Researcher: How does a nanobody grip a patch made mostly of greasy side chains, spread over helices and strands? The target is a DUF4252 domain-containing protein from Bacteroidia.

Target: MKKTLSILSLIFLFTTVVEAQTIDKFFKKYSNDDNFEYISVGKGMMKFASIFTDYSVLTDGTLETVSSLKVLKLKKESATETLSDKFTKEIEKLIEKGDFETSLEKRDKNSRTYIYKRVDKRANADVIVYSKDITGVSVVWLKGKTSQEEAERFQEEKATKGKEE

Starting nanobody: QVQLQESGGGLVQAGGSLRLSCTASGRTISTYPMGWFRQAPGKDREFVAAIRPNGSPADNAGSVKGRFTISRDNAKNTVYLQMNSLKPEDTAVYYCAALRPSSNDKFLMKFYWGQGTQVTVSS

Co-folded model of the target and the binder:
Amino acid sequence: MKKTLSILSLIFLFTTVVEAQTIDKFFKKYSNDDNFEYISVGKGMMKFASIFTDYSVLTDGTLETVSSLKVLKLKKESATETLSDKFTKEIEKLIEKGDFETSLEKRDKNSRTYIYKRVDKRANADVIVYSKDITGVSVVWLKGKTSQEEAERFQEEKATKGKEE
Amino acid sequence: QVQLQESGGGLVQAGGSLRLSCTASGRTISTYPMGWFRQAPGKDREFVAAIRPNGSPADNAGSVKGRFTISRDNAKNTVYLQMNSLKPEDTAVYYCAALRPSSNDKFLMKFYWGQGTQVTVSS
């Protein structure tokens, strides 16, 4: 028992020393992985898509404009427990260390959706939509602009949280 | 699968007019939002104009407002771009694009592109 626990502890230690990655590095890591579907849509195409999709609604009112969208979706046929858990843990660490606030949490019987947002003083925003349902696990990253009012609110909330902690 | 082919490009003098066509094959585009893009040498591809499935124009880039008109003829499976009062700055390869409607995933988008047609506006 004691030696078996030591081996498991060592394996766990190696997996926990992997440092959290930026959003860019997270998407780059998985964009070339055949277990994932990857979609990347740049600024010009987002202008076209935004005419026909209201990304303000899809980002819980956060983004007034969207300059890029990236999607990673773990294919259902590739979704082992190990890979799904690793993917989810990496996005959770990215959220935890990245100054994100939870904008929305929606849970149904067979699905979960979380919307996280991060806004700087210049009203640049990152929105991450995490979804898990019967079809698999996905992460969507939208970059764009929010309102100046939301940027000020976000900065005030961040300063208040810093004092309380 | 949708294949898009642009035509109608060419050389035109400043102040002139040109009409581009984009004809789809392989599938009817009557339910697709359609758009025009352009790319000048050394620049990113930029949005020009979009049209709804029902034929109403959706939006135009500010640089072409009042000069370019998008239209469609669903019976001919074709989208048009009427370009008036052309300027040297309009010189670019013009691309037709179709946005595939999605009913299942709000973030998944599929775009179909044409091969492009060259428009050159001389001063």

Modeller: It has to cover them without stranding polar groups or crowding its own loops. All structures and outcomes here are computed predictions, not measurements. Numbering runs sequentially along each chain, not by an antibody scheme.

Researcher: Take P33W and L99W. Binder Pro33 in CDR1 touches target Phe52; Leu99 in CDR3 touches target Phe48 and Phe52.

Modeller: The design badly underperforms the start in silico. No reliable pose emerges, perhaps because two indoles overfill the space beside that helix.

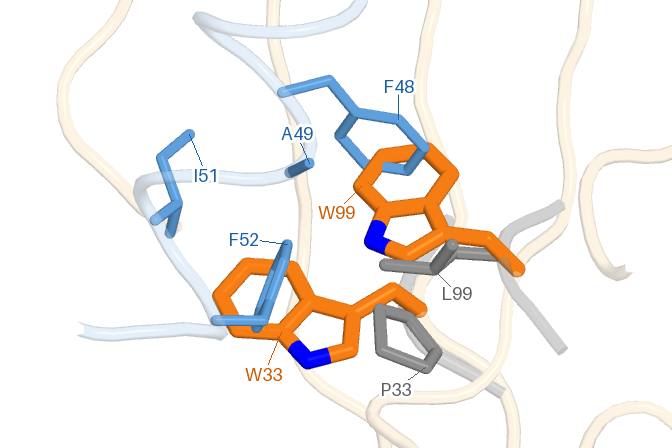
L99W and P33W overlaid on the earlier pose near target Phe48 and Phe52, with old side chains gray, new ones orange and target residues blue. Each close-up shows one of several predicted models, with close polar atoms joined by dashes; the discussion ignores those that don't recur across predictions.

Researcher: What about R52F and K106P? Binder Arg52 in CDR2 grazes target Phe52, and Lys106 in CDR3 meets target Leu58.

Modeller: The pair is predicted to be helpful and becomes the reference. The new phenylalanine covers target Ile51 and Phe52, proline keeps the Leu58 contact, and binder Phe107 gains target Tyr55. Shedding two charges beside hydrophobic residues plausibly helps.

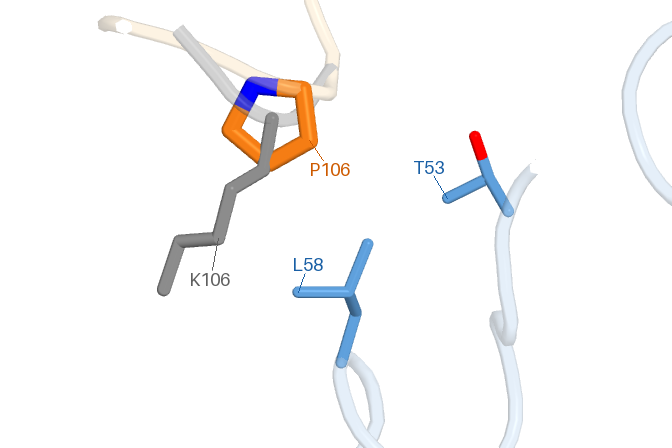
K106P beside target Thr53 and Leu58.

Researcher: And F52Y with P106N? The old residues touch target Ile51 and Phe52, and Leu58, respectively.

Modeller: That is much less likely to bind, by the model. Tyrosine keeps both contacts, but asparagine hardly reaches Leu58, and binder Phe107 loses target Tyr55. Added polarity or a looser CDR3 could be responsible.

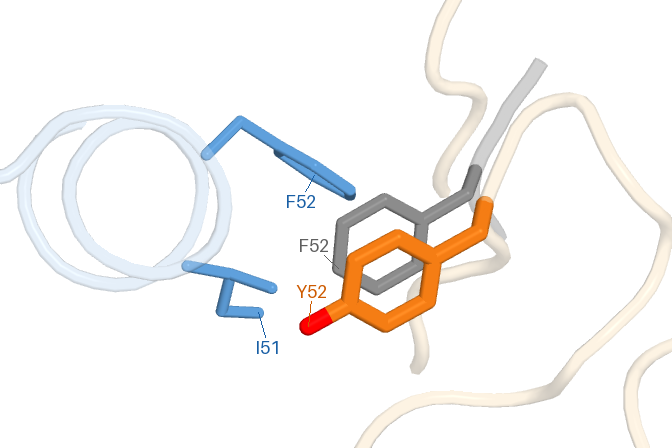
F52Y beside target Ile51 and Phe52.

Researcher: Consider P33Y, P101I and L108F. Binder Pro33 touches target Phe52, Pro101 has no lasting partner, and Leu108 in CDR3 contacts target Ile39 and Val71.

Modeller: This design outperforms the reference in silico and replaces it. Tyr33 stays on target Phe52, Ile101 brushes Phe52 and Thr53, and Phe108 lies against Glu37 and Ile39. Binder Phe107 adds target Leu69, while some framework contacts fade. CDR3 may sit better, though no single mutation can be credited.

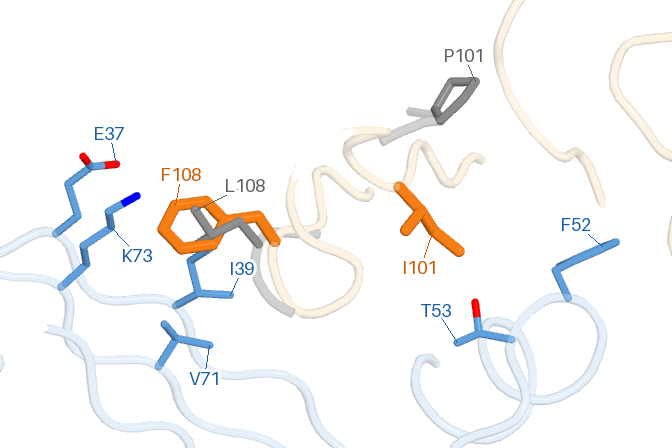
L108F and P101I among target Glu37, Ile39, Phe52 and Thr53.

Researcher: Next, G35I, F107L and M109W. Binder Gly35 skims target Phe48, and Met109 touches target Leu69. Phe107 nestles among target Tyr55, Leu58, Leu69, Val129, Val140 and Leu142.

Modeller: Together they are predicted to be very harmful, and the complex has no dependable pose. Leucine may underfill that hydrophobic pocket, while the other two add bulk where room may be scarce.

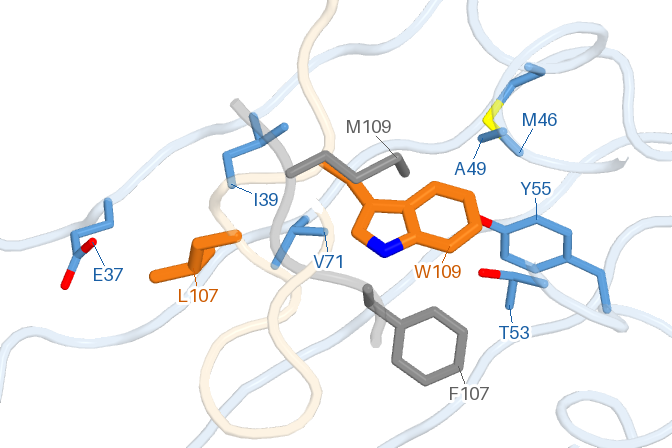
F107L and M109W overlaid on the earlier pose near target Ile39, Tyr55 and Val71.

Researcher: How do G35L and F111Y fare? Binder Gly35 just reaches target Phe48; Phe111 in CDR3 rests on target Val41 and Met45.

Modeller: They underperform by a wide margin in silico, again without a trustworthy pose. Both branched replacements for Gly35 coincide with this, suggesting little space there, but burying the tyrosine hydroxyl could also cost.

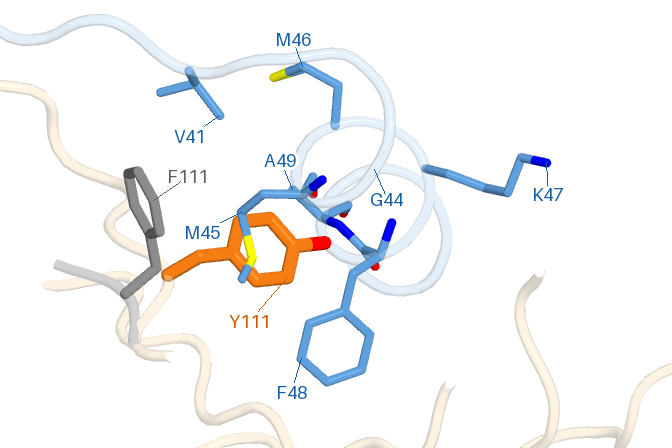
F111Y overlaid on the earlier pose near target Val41 and Met45.

Researcher: Now F52L, A97Y and F111E. Binder Phe52 meets target Phe52, Ala97 at the base of CDR3 meets target Phe48, and Phe111 meets Val41 and Met45.

Modeller: The model makes binding far less likely. Leu52 and Tyr97 keep their partners, but Glu111 loses target Val41. A new hydrogen bond from binder Pro106's backbone to target Tyr55 does not compensate. A carboxylate on this nonpolar surface is probably expensive.

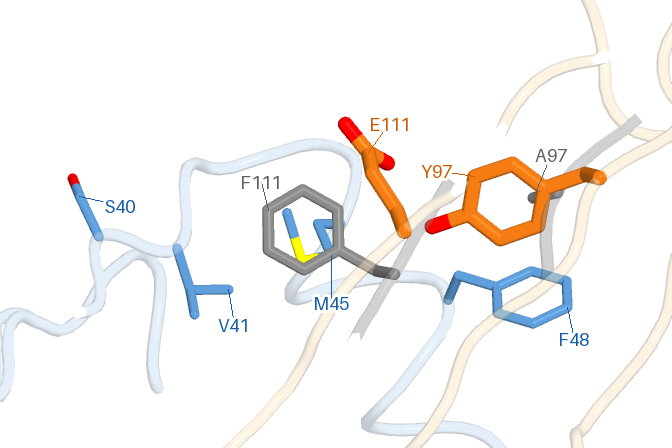
F111E and A97Y beside target Val41, Met45 and Phe48.

Researcher: What of I51P, F52L and L99F? Binder Ile51 has no stable contact, Phe52 touches target Phe52, and Leu99 touches target Met45, Phe48 and Ala49.

Modeller: The set is predicted to be strongly harmful. Pro51 grazes target Phe52, Leu52 moves to target Ile51, and Phe99 trades Met45 for Phe52. Proline removes a backbone hydrogen-bond donor, which might distort the strand leading into CDR2.

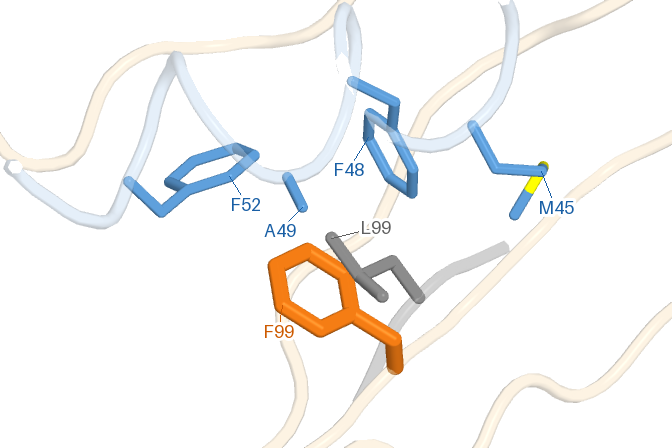
L99F beside target Met45, Phe48, Ala49 and Phe52.

Researcher: Then A97Y with Y112Q? Binder Ala97 contacts target Phe48, and Tyr112, ending CDR3, lightly touches target Met45.

Modeller: In silico, it heavily underperforms. Tyr97 reaches both Met45 and Phe48, but Gln112 has no regular partner, and binder Trp113 leaves target Gly44. The large ring may wedge the surfaces apart, so an added contact need not help.

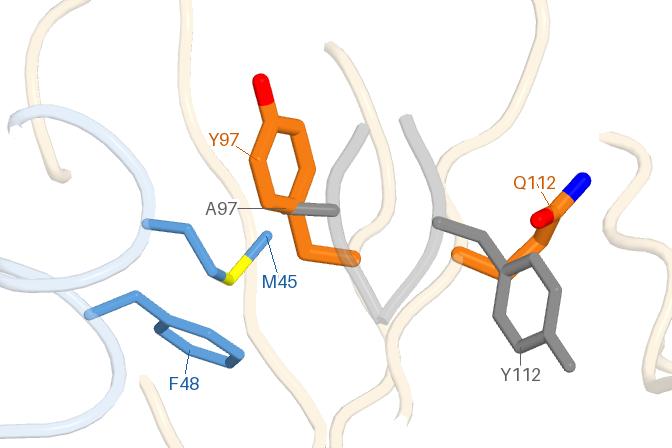
A97Y and Y112Q near target Met45 and Phe48.

Researcher: Suppose we combine F52L, P106W and Y112N. The old residues touch target Phe52, Leu58 and, faintly, Met45.

Modeller: Binding becomes much less likely, by the model. Leu52 and Asn112 keep similar contacts. Trp106 covers target Tyr55 and Leu58, while binder Phe107 loses both, along with Leu69. The tryptophan seems to displace its neighbour.

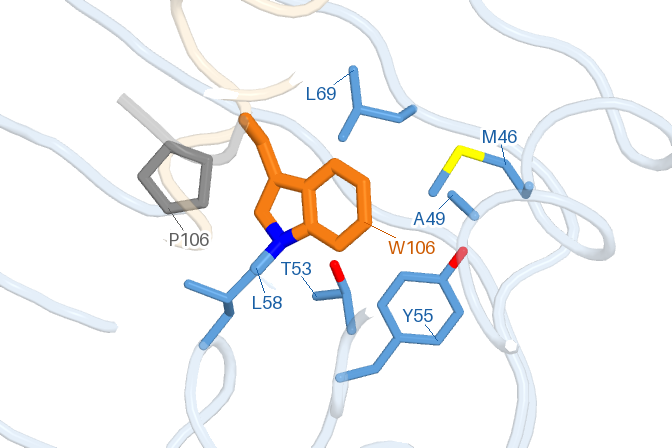
P106W beside target Tyr55, Leu58 and Leu69.

Researcher: And L99F, P106F and M109I? Binder Leu99 lies against target Met45, Phe48 and Ala49, Pro106 against Leu58, and Met109 against Leu69.

Modeller: The predicted harm is large. Phe99 again swaps target Met45 for Phe52, and Phe106 retains Leu58. Ile109 only skims its surroundings, including target Leu69, so a shorter, branched chain may fit less well than flexible methionine.

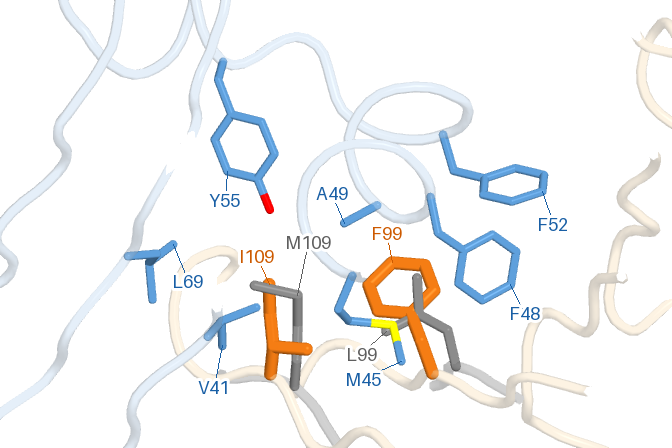
L99F and M109I among target Phe48, Phe52, Tyr55 and Leu69.

Researcher: What happens with A50P, F107N and F108Y? Binder Ala50 in CDR2 brushes target Phe48, Ile51 and Phe52. Phe107 occupies its pocket, and Phe108 touches target Glu37 and Ile39.

Modeller: The design greatly underperforms in silico, and the pose shifts. Pro50 presses on target Ile51 and Phe52, while Tyr108 merely grazes target Asp133. Asn107 hydrogen-bonds to target Ser138 but retains only Val140 from the pocket. One polar bond probably cannot repay so much lost burial.

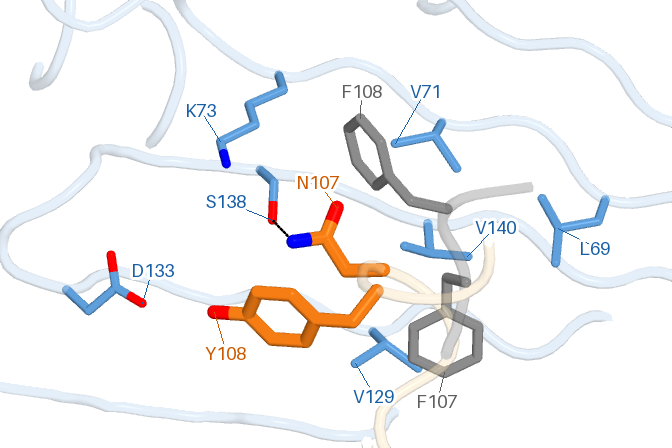
F107N and F108Y near target Asp133, Ser138 and Val140.

Researcher: Take Y33L, A97M and F111M. Binder Tyr33 contacts target Phe52, Ala97 contacts Phe48, and Phe111 contacts Val41 and Met45.

Modeller: This is far less likely to bind, by the model, which cannot place it with confidence. All three replacements are hydrophobic, so shape may be the issue: Met97 is long, and Met111 lacks a flat ring.

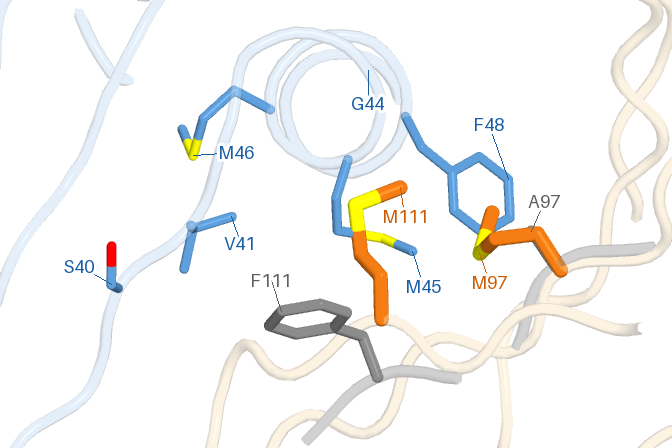
F111M and A97M overlaid on the earlier pose near target Val41, Met45 and Phe48.

Researcher: How about Y33D, A97V and F108M? Binder Tyr33 contacts target Phe52, Ala97 contacts Phe48, and Phe108 contacts Glu37 and Ile39.

Modeller: These are predicted to be helpful, giving a new reference. Asp33 and Val97 keep their partners, and Met108 adds target Val71. Framework Phe37 and Phe47 regain target Met45 and Phe48, respectively. Methionine may follow the strands more closely, and valine adds only modest bulk. The contacts don't explain why aspartate is tolerated.

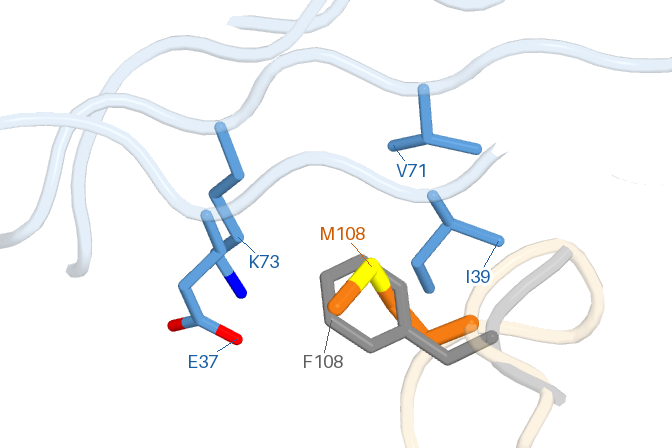
F108M beside target Glu37, Ile39 and Val71.

Researcher: And D33Y, A50F and P106R? Binder Asp33 touches target Phe52, Ala50 touches target Ile51 and Phe52, and Pro106 touches Leu58.

Modeller: The design underperforms severely in silico, with no credible pose. Tyr33 belongs to an earlier reference, so crowding by Phe50 or loss of proline's rigidity is the likelier cause.

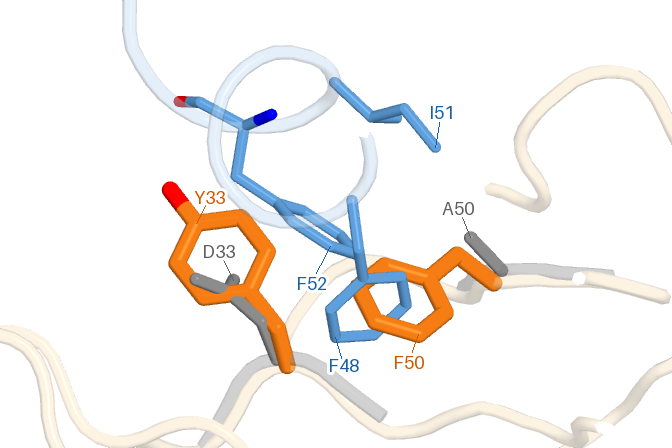
A50F and D33Y overlaid on the earlier pose near target Phe48, Ile51 and Phe52.

Researcher: Which design is best overall?

Modeller: The one carrying P33D, R52F, A97V, P101I, K106P and L108M relative to the start. It far outperforms the start in silico, with a confidently predicted interface.

Its sequence: QVQLQESGGGLVQAGGSLRLSCTASGRTISTYDMGWFRQAPGKDREFVAAIFPNGSPADNAGSVKGRFTISRDNAKNTVYLQMNSLKPEDTAVYYCVALRISSNDPFMMKFYWGQGTQVTVSS

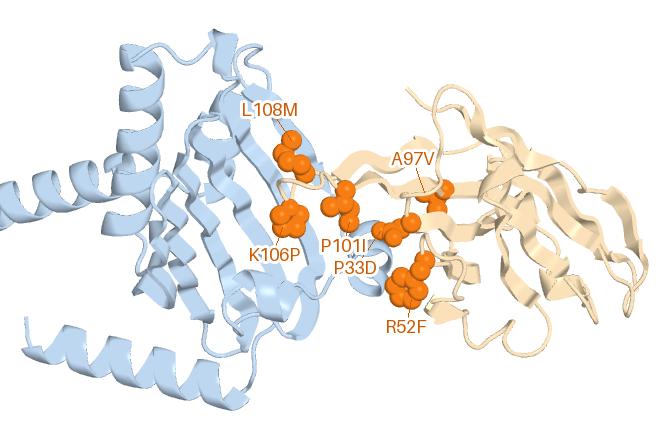
The whole final complex, target pale blue and binder pale orange, with side chains that differ from the start as orange spheres.

Researcher: So what does this target want from a binder?

Modeller: The predictions favor closely fitted hydrophobic coverage of two areas. Target Met45, Phe48, Ile51 and Phe52 take aromatic rings at binder positions 37, 47, 52 and 111, with small side chains at 50 and 97 and leucine at 99. Toward the strands, binder Phe107 fills the pocket lined by target Tyr55, Leu58, Leu69, Val129, Val140 and Leu142. It is flanked by proline at 106 and flexible methionines at 108 and 109. Position 33 accepts quite different chemistries.

The predictions disfavor bulk at binder positions 35, 50, 97 and 99, replacing Pro106, and smaller or polar residues at 107 and 111. Since every design changes several residues, these preferences are inferences from combinations.